Interviewer: The target is the mRNA interferase RelE/StbE from Thermococcus: MSSGGSWVYKLLFHREVLKDMKKIPPETQLRIKQVLQTLKIAPESIHKKPLKGYDDLFSVRVGDYRIIIEPNHEENIIFVWMISHRGKVYERLKRRKGE

The starting binder is a nanobody: QVQLQESGGGLVQAGGSLRLSCAASGSIFNILNEGWYRQAPGKQRELVAAISKRGSTDYANSVKGRFTISRDNAANTVYLQMNSLKPEDTAVYYCNVFAKVGEYAYESYWGQGTQVTVSS

Folding the sequences together gives this model.
Amino acid sequence: MSSGGSWVYKLLFHREVLKDMKKIPPETQLRIKQVLQTLKIAPESIHKKPLKGYDDLFSVRVGDYRIIIEPNHEENIIFVWMISHRGKVYERLKRRKGE
Amino acid sequence: QVQLQESGGGLVQAGGSLRLSCAASGSIFNILNEGWYRQAPGKQRELVAAISKRGSTDYANSVKGRFTISRDNAANTVYLQMNSLKPEDTAVYYCNVFAKVGEYAYESYWGQGTQVTVSS
């Protein structure tokens, strides 16, 4: 029985996320992948901070890195916009969204 | 001190089955998920299957329909039932517990690994 808050989400990724990951040290890459896996099968267990200036975006912190996500709870989809060092989030996100 | 111990690996012919077990000693708080990973020689460690505390599961595409992850809470044990085994499933299989250890800090606990070899 899948009622009562037992959700599985589909993750979709911006085309540049693979490049984002390749720049990150391997141990941290594994940690980020495990956080992403947790977002798929137990999203309520991951703290998500609203991203200032964006109504539908959230930041998930993993050490010095941030995973920027756009959840769509109606469709059970989480779109992953980027994975970035904490100091570069807004600059890179603005570019990635064509602003 | 937490220790994870895998068992149930071995040599099996293609088409065969194995059941891996992972028992935990000690306590891990704030578990996010438990799972099985595998690593073949010269390759990176990859996810095979994961299960949440509420029983939600996910599988690598290469094992869907053949492998089943489950948890026995009374025995504090996670299982991987592997059916229809293929030579490409040959790898060391690792049990993993992924936990939150701080507000923004995560920790993986790994077993020592158990070898699975699938012969043609």

Designer: All the structures and outcomes here are computed predictions, untested by experiment.

Interviewer: The first round changes the binder with L32F, S56F and F98D. Leu32 grazes target Thr38, Ala42, Ser45 and Ile46, Ser56 rests on target Ile41, and Phe98 lies against target Arg31, Gln34 and Val35. Could these changes give a tighter hold?

Designer: No, the predicted hold is far looser, and the binder cannot be placed reliably. Trading a ring that covers the target helix for a charge may be costly, but the two new phenylalanines could also contribute.

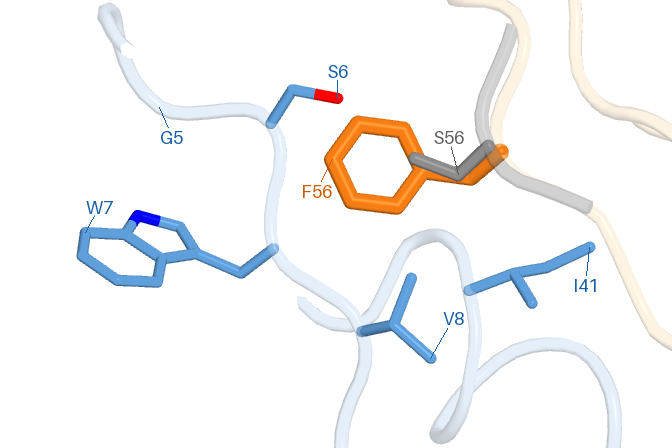
S56F overlaid on the parent's pose, with the old side chain gray, the new one orange, and target Gly5, Ser6, Trp7, Val8 and Ile41 blue. Dashes in these pictures mark polar contacts in a single prediction; the text goes by what most predictions agree on, which may be fewer bonds.

Interviewer: Next come L32V, at that same lightly touching leucine, and Y104F, where the tyrosine leans on target His47 and Arg61. Would they leave binding unaffected?

Designer: No, binding is predicted to drop. Val32 meets target Thr38 and Ser45, and Phe104 keeps the tyrosine's partners. Binder Tyr106 gains a hydrogen bond to the target's His47 backbone and binder Trp110 reaches target Leu30, while binder Phe98 loses target Arg31. These contacts don't readily explain the drop.

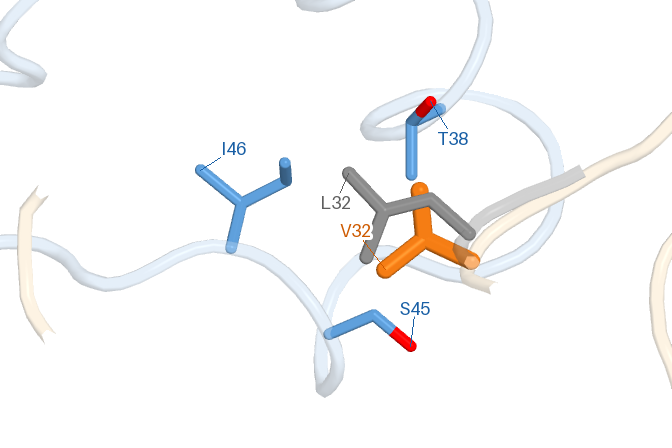
L32V beside target Thr38, Ser45 and Ile46.

Interviewer: S108F replaces a CDR3 serine that hydrogen-bonds to target Gln34. Where does it land relative to the parent sequence?

Designer: Far below it in the predictions, with no dependable binding arrangement. Binder Tyr37 and Asn96 also bond to that glutamine, so a bulky ring probably crowds a polar cluster as well as removing a hydrogen bond.

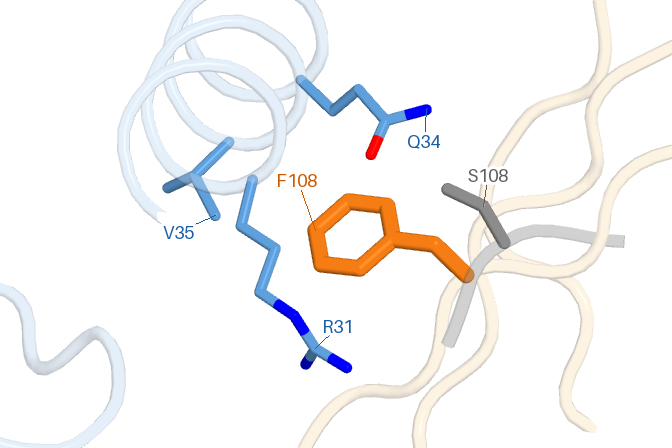
S108F with target Arg31, Gln34 and Val35.

Interviewer: Now K53R, S56V and E103P. Ser56 sits on target Ile41, while Lys53 and Glu103 have no lasting contact. Is this variant a weaker or stronger partner?

Designer: Stronger, the predictions suggest, and it becomes the parent sequence. Val56 nestles against target Trp7, Val8 and Ile41, Pro103 brushes target His47, and Arg53 stays free. Binder Asn33 also gains contact with target Ile41. Valine plausibly suits that hydrophobic patch better than serine, though no single change can take the credit.

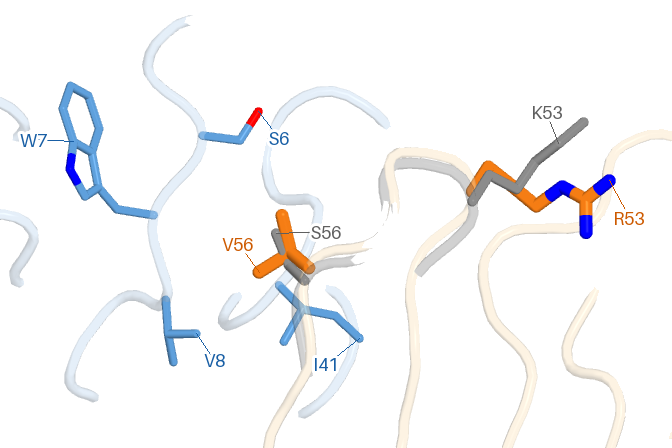
S56V and K53R with target Ser6, Trp7, Val8 and Ile41.

Interviewer: Binder Pro103 only brushes target His47, and binder Glu107 just reaches target Arg31. Could P103I with E107Y tighten the hold?

Designer: No, the modelled hold stays similar, and neither change is kept. Ile103 sits more fully against target His47, while Tyr107 finds no steady partner. These contacts may be too peripheral to matter much.

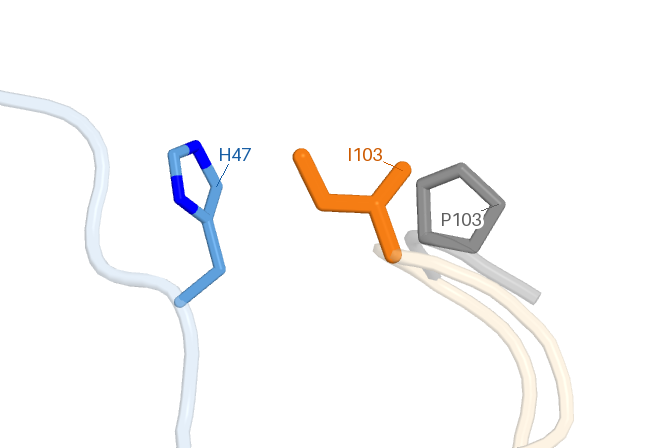
P103I beside target His47.

Interviewer: In CDR1, Asn33 hydrogen-bonds to target Thr38 and touches target Ile41. Is it true that N33L would leave binding unaffected?

Designer: No, binding is expected to rise, and N33L joins the parent sequence. Leu33 gives up the hydrogen bond but fits against target Gln37, Thr38 and Ile41, and binder Asp58 gains packing against target Lys40. Covering the nonpolar parts of this helix is probably worth more than a hydrogen bond that water can also supply.

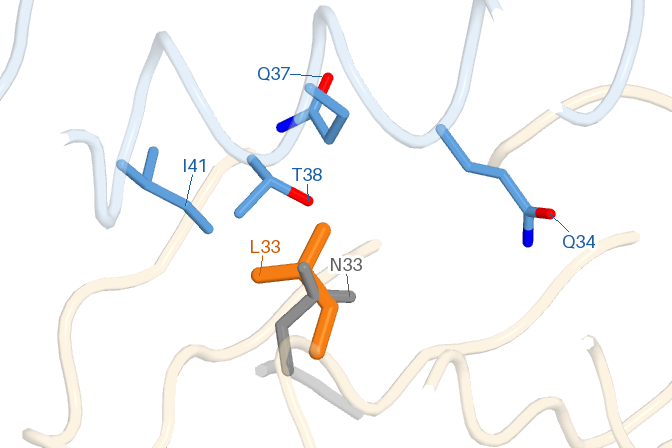
N33L with target Gln34, Gln37, Thr38 and Ile41.

Interviewer: R54E and D58Q both fall in CDR2. Arg54 forms a salt bridge with target Glu44, and Asp58 forms one with target Lys40 while hydrogen-bonding to target Gln37. Where does this variant land?

Designer: Below the parent sequence, as computed. The binder adopts a different pose, with Glu54 pairing with target Lys33 and Gln58 resting on target Leu30. The two original charge pairs likely help set its orientation.

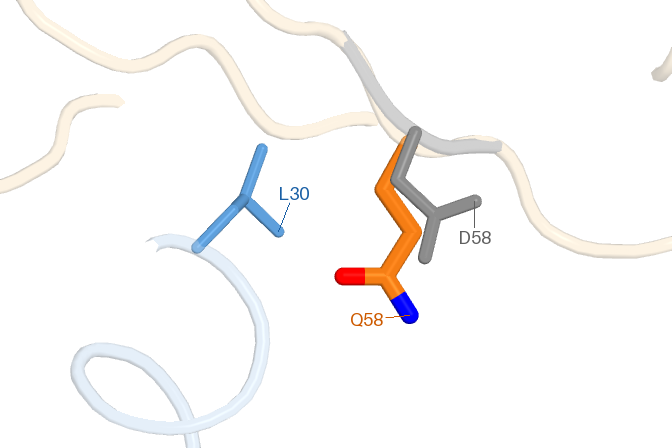
D58Q and target Leu30, with the parent binder overlaid on the variant's pose.

Interviewer: Next are I51L and Y104G. Ile51 skims target Ile41, and Tyr104 lies on target His47 and Arg61. A weaker or stronger partner?

Designer: Stronger, by prediction, so both changes are carried forward. Leu51 still only skims target Ile41, while Gly104 makes a backbone-to-backbone hydrogen bond with target Gly63. Glycine's small size and flexibility may let CDR3 approach that target loop, although its effect isn't separated from that of I51L.

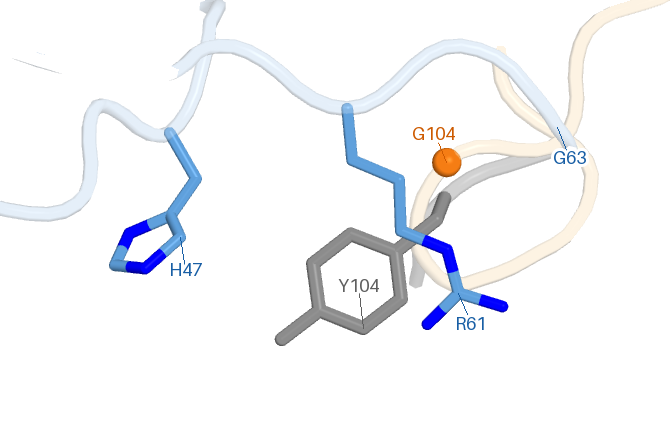
Y104G with target His47, Arg61 and Gly63.

Interviewer: E107D shortens the CDR3 glutamate that grazes target Arg31. Could it give a tighter hold?

Designer: No, the predicted hold is about the same, and the parent sequence stays. Aspartate keeps the charge but has no steady contact, suggesting that the original touch contributes little.

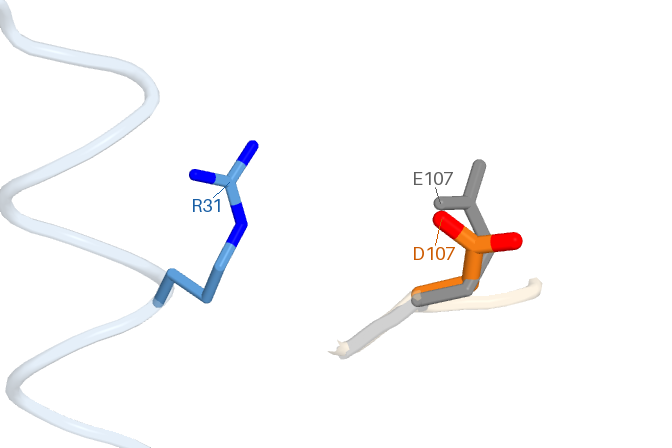
E107D with target Arg31.

Interviewer: Lys100, also in CDR3, has no consistent target partner. Would K100R leave binding unaffected?

Designer: Yes, essentially unaffected in the predictions, so it isn't kept. Arg100 does hydrogen-bond to the backbone of target Ser45, but the cost of displacing water and fixing a long side chain may cancel the benefit.

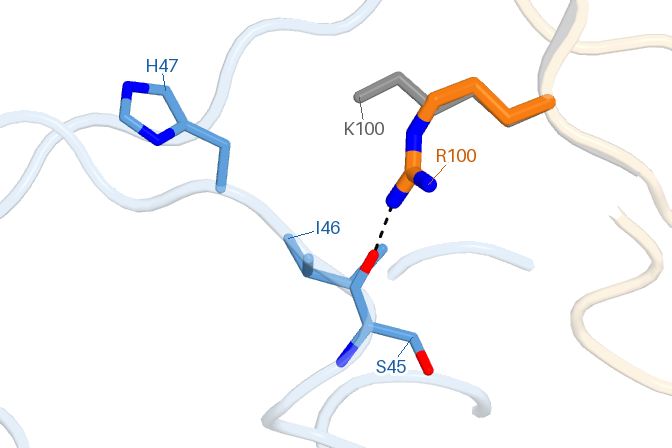
K100R with target Ser45, Ile46 and His47.

Interviewer: Now L32F, P103I and G104I. In the parent sequence, Leu32 rests on target Thr38, Pro103 brushes target Arg61, and Gly104 bonds to target Gly63. Where does this variant land?

Designer: Far below, according to the predictions. Phe32 contacts target Thr38, Ser45 and Ile46, Ile103 has no steady partner, and Ile104 leans on target Arg61. The bond to target Gly63 disappears, as does the one from binder Tyr106's backbone to target Arg31. The isoleucines may reshape CDR3, but Phe32 could share the blame.

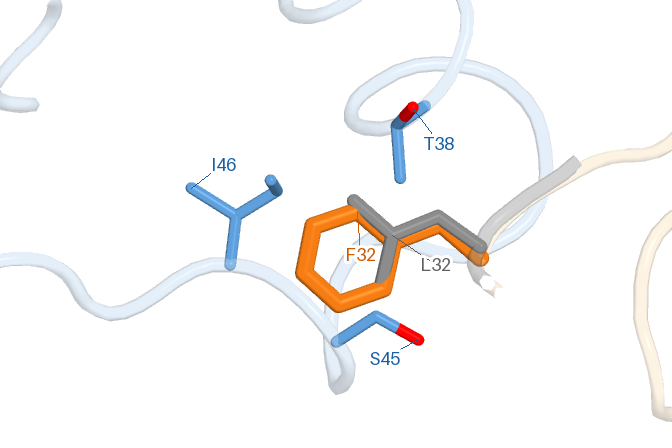
L32F beside target Thr38, Ser45 and Ile46.

Interviewer: Binder Asp58 bonds to target Gln37, pairs with target Lys40 and now also touches target Ile41. Does D58V make a weaker or stronger partner?

Designer: Much weaker, as modelled. Val58 keeps only target Ile41, and binder Ala50 loses contact with target Gln37. Valine can supply neither the salt bridge nor the hydrogen bond, which likely explains the loss.

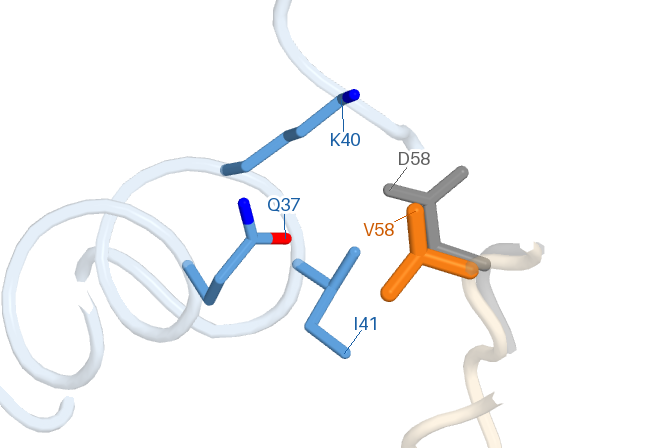
D58V with target Gln37, Lys40 and Ile41.

Interviewer: Consider S52T, T57F and Y106F. Ser52 sits on target Ile41, which Thr57 grazes. Tyr106 lies against target Val35, Ile46 and Val62, with its backbone bonded to target Arg31. Could these tighten the hold?

Designer: No, the computed hold is looser. Thr52 keeps target Ile41, Phe57 reaches target Gly4, and Phe106 retains the tyrosine's contacts while adding packing against target Arg31. The contacts offer no clear explanation.

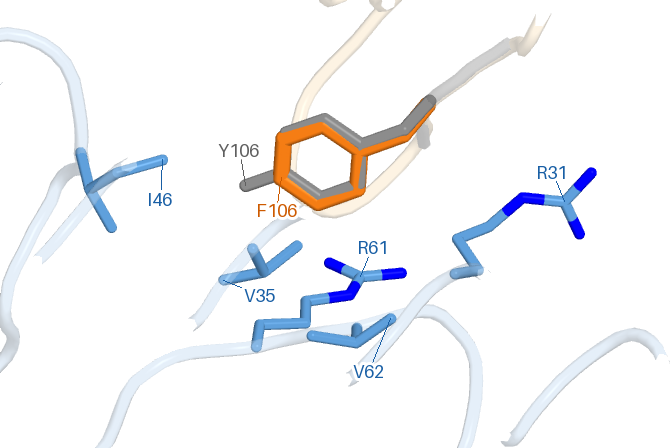
Y106F with target Arg31, Val35, Ile46, Arg61 and Val62.

Interviewer: L33N, V56S and G104Y restore three starting residues. Leu33 covers target Gln37, Thr38 and Ile41, Val56 touches that same isoleucine, and Gly104 bonds to target Gly63. Would binding be unaffected?

Designer: No, predicted binding drops sharply. Asn33 bonds to target Thr38 again, Ser56 still touches target Ile41, and Tyr104 returns to target His47 and Arg61 without the backbone bond. This fits the earlier gain from N33L alone, though the shares of the other two changes remain unknown.

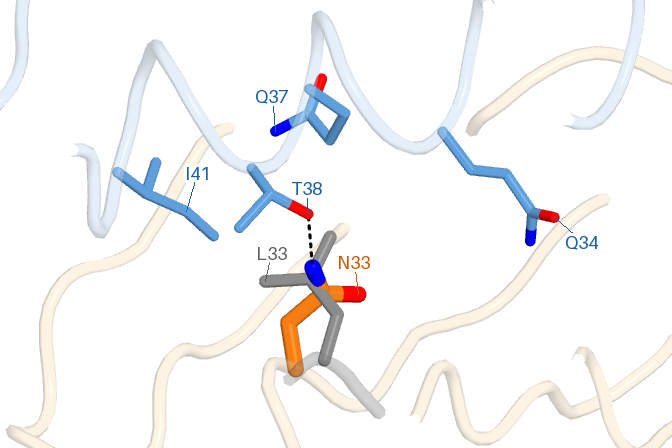
L33N with target Gln34, Gln37, Thr38 and Ile41.

Interviewer: R54E alone reverses the charge that pairs with target Glu44. Where does it land against the parent sequence?

Designer: Far below it, by prediction. The pose shifts, and Glu54 again pairs with target Lys33. Repulsion from target Glu44 probably displaces the binder, and the new salt bridge doesn't appear to compensate.

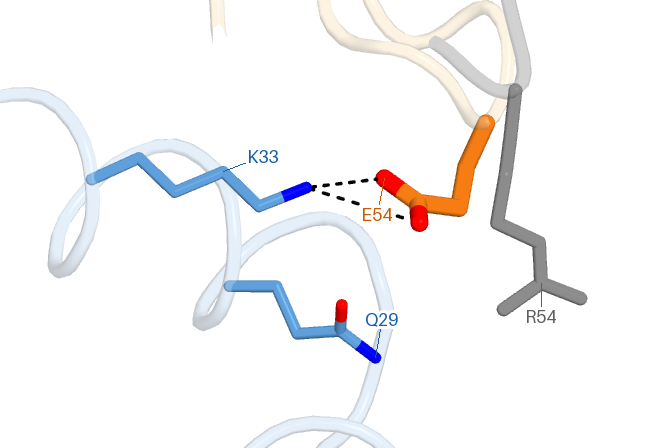
R54E with target Gln29 and Lys33, the parent binder overlaid on the variant's pose.

Interviewer: What about L51V, R54E and N96R together? Leu51 skims target Ile41, Arg54 pairs with target Glu44, and Asn96 hydrogen-bonds to target Gln34. Weaker or stronger?

Designer: Far weaker in the predictions, with no trustworthy pose to read contacts from. R54E is damaging by itself, and a long arginine may also disrupt the cluster around target Gln34, but that isn't isolated here.

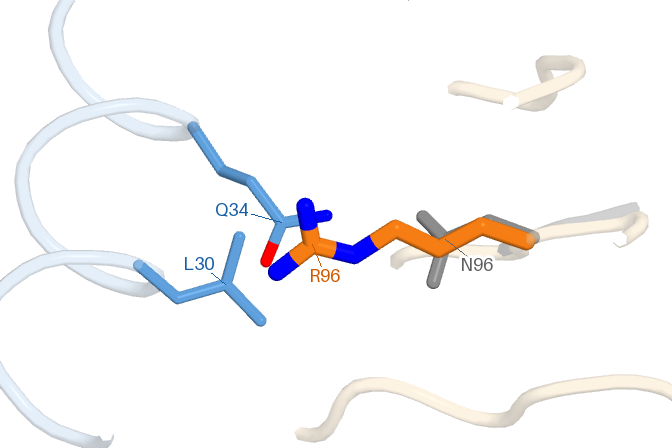
N96R overlaid on the parent's pose, with target Leu30 and Gln34.

Interviewer: Which design comes out best overall?

Designer: The one carrying N33L, I51L, K53R, S56V, E103P and Y104G. It is predicted to be far better than the start, with a confidently modelled interface: QVQLQESGGGLVQAGGSLRLSCAASGSIFNILLEGWYRQAPGKQRELVAALSRRGVTDYANSVKGRFTISRDNAANTVYLQMNSLKPEDTAVYYCNVFAKVGPGAYESYWGQGTQVTVSS

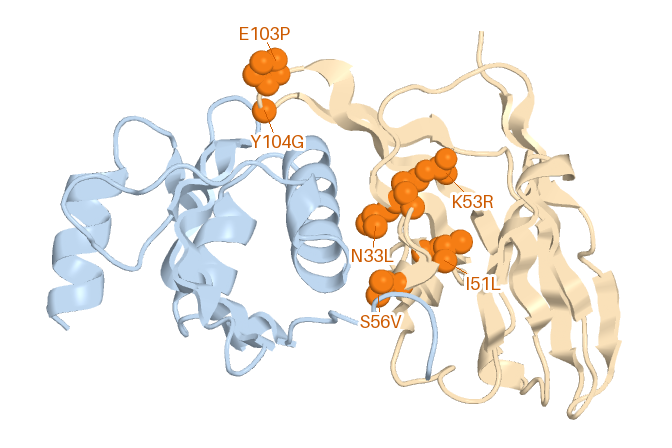
The final complex, with the target pale blue, the binder pale orange and the side chains that differ from the start as orange spheres.

Interviewer: So what does this target want from a binder?

Designer: The predictions favor modest hydrophobic side chains around target Ile41: leucine at binder position 33 and, less certainly, valine at 56. Beside them, they favor matched charges, with binder Arg54 facing target Glu44 and binder Asp58 facing target Lys40 and Gln37.

Further along the helix, target Gln34 takes hydrogen bonds from binder Tyr37, Asn96 and Ser108, with binder Phe98 lying against it and target Val35. Binder Tyr106 covers target Val35, Ile46 and Val62. Glycine at binder position 104 allows a backbone bond to target Gly63, though it is only ever judged alongside other changes.

The predictions argue against a negative charge at binder position 54, valine in place of the acid at 58, and a bulky ring at 108. Conservative changes at binder positions 100 and 107 make little difference, and an extra contact at the edge is no guarantee of better predicted binding.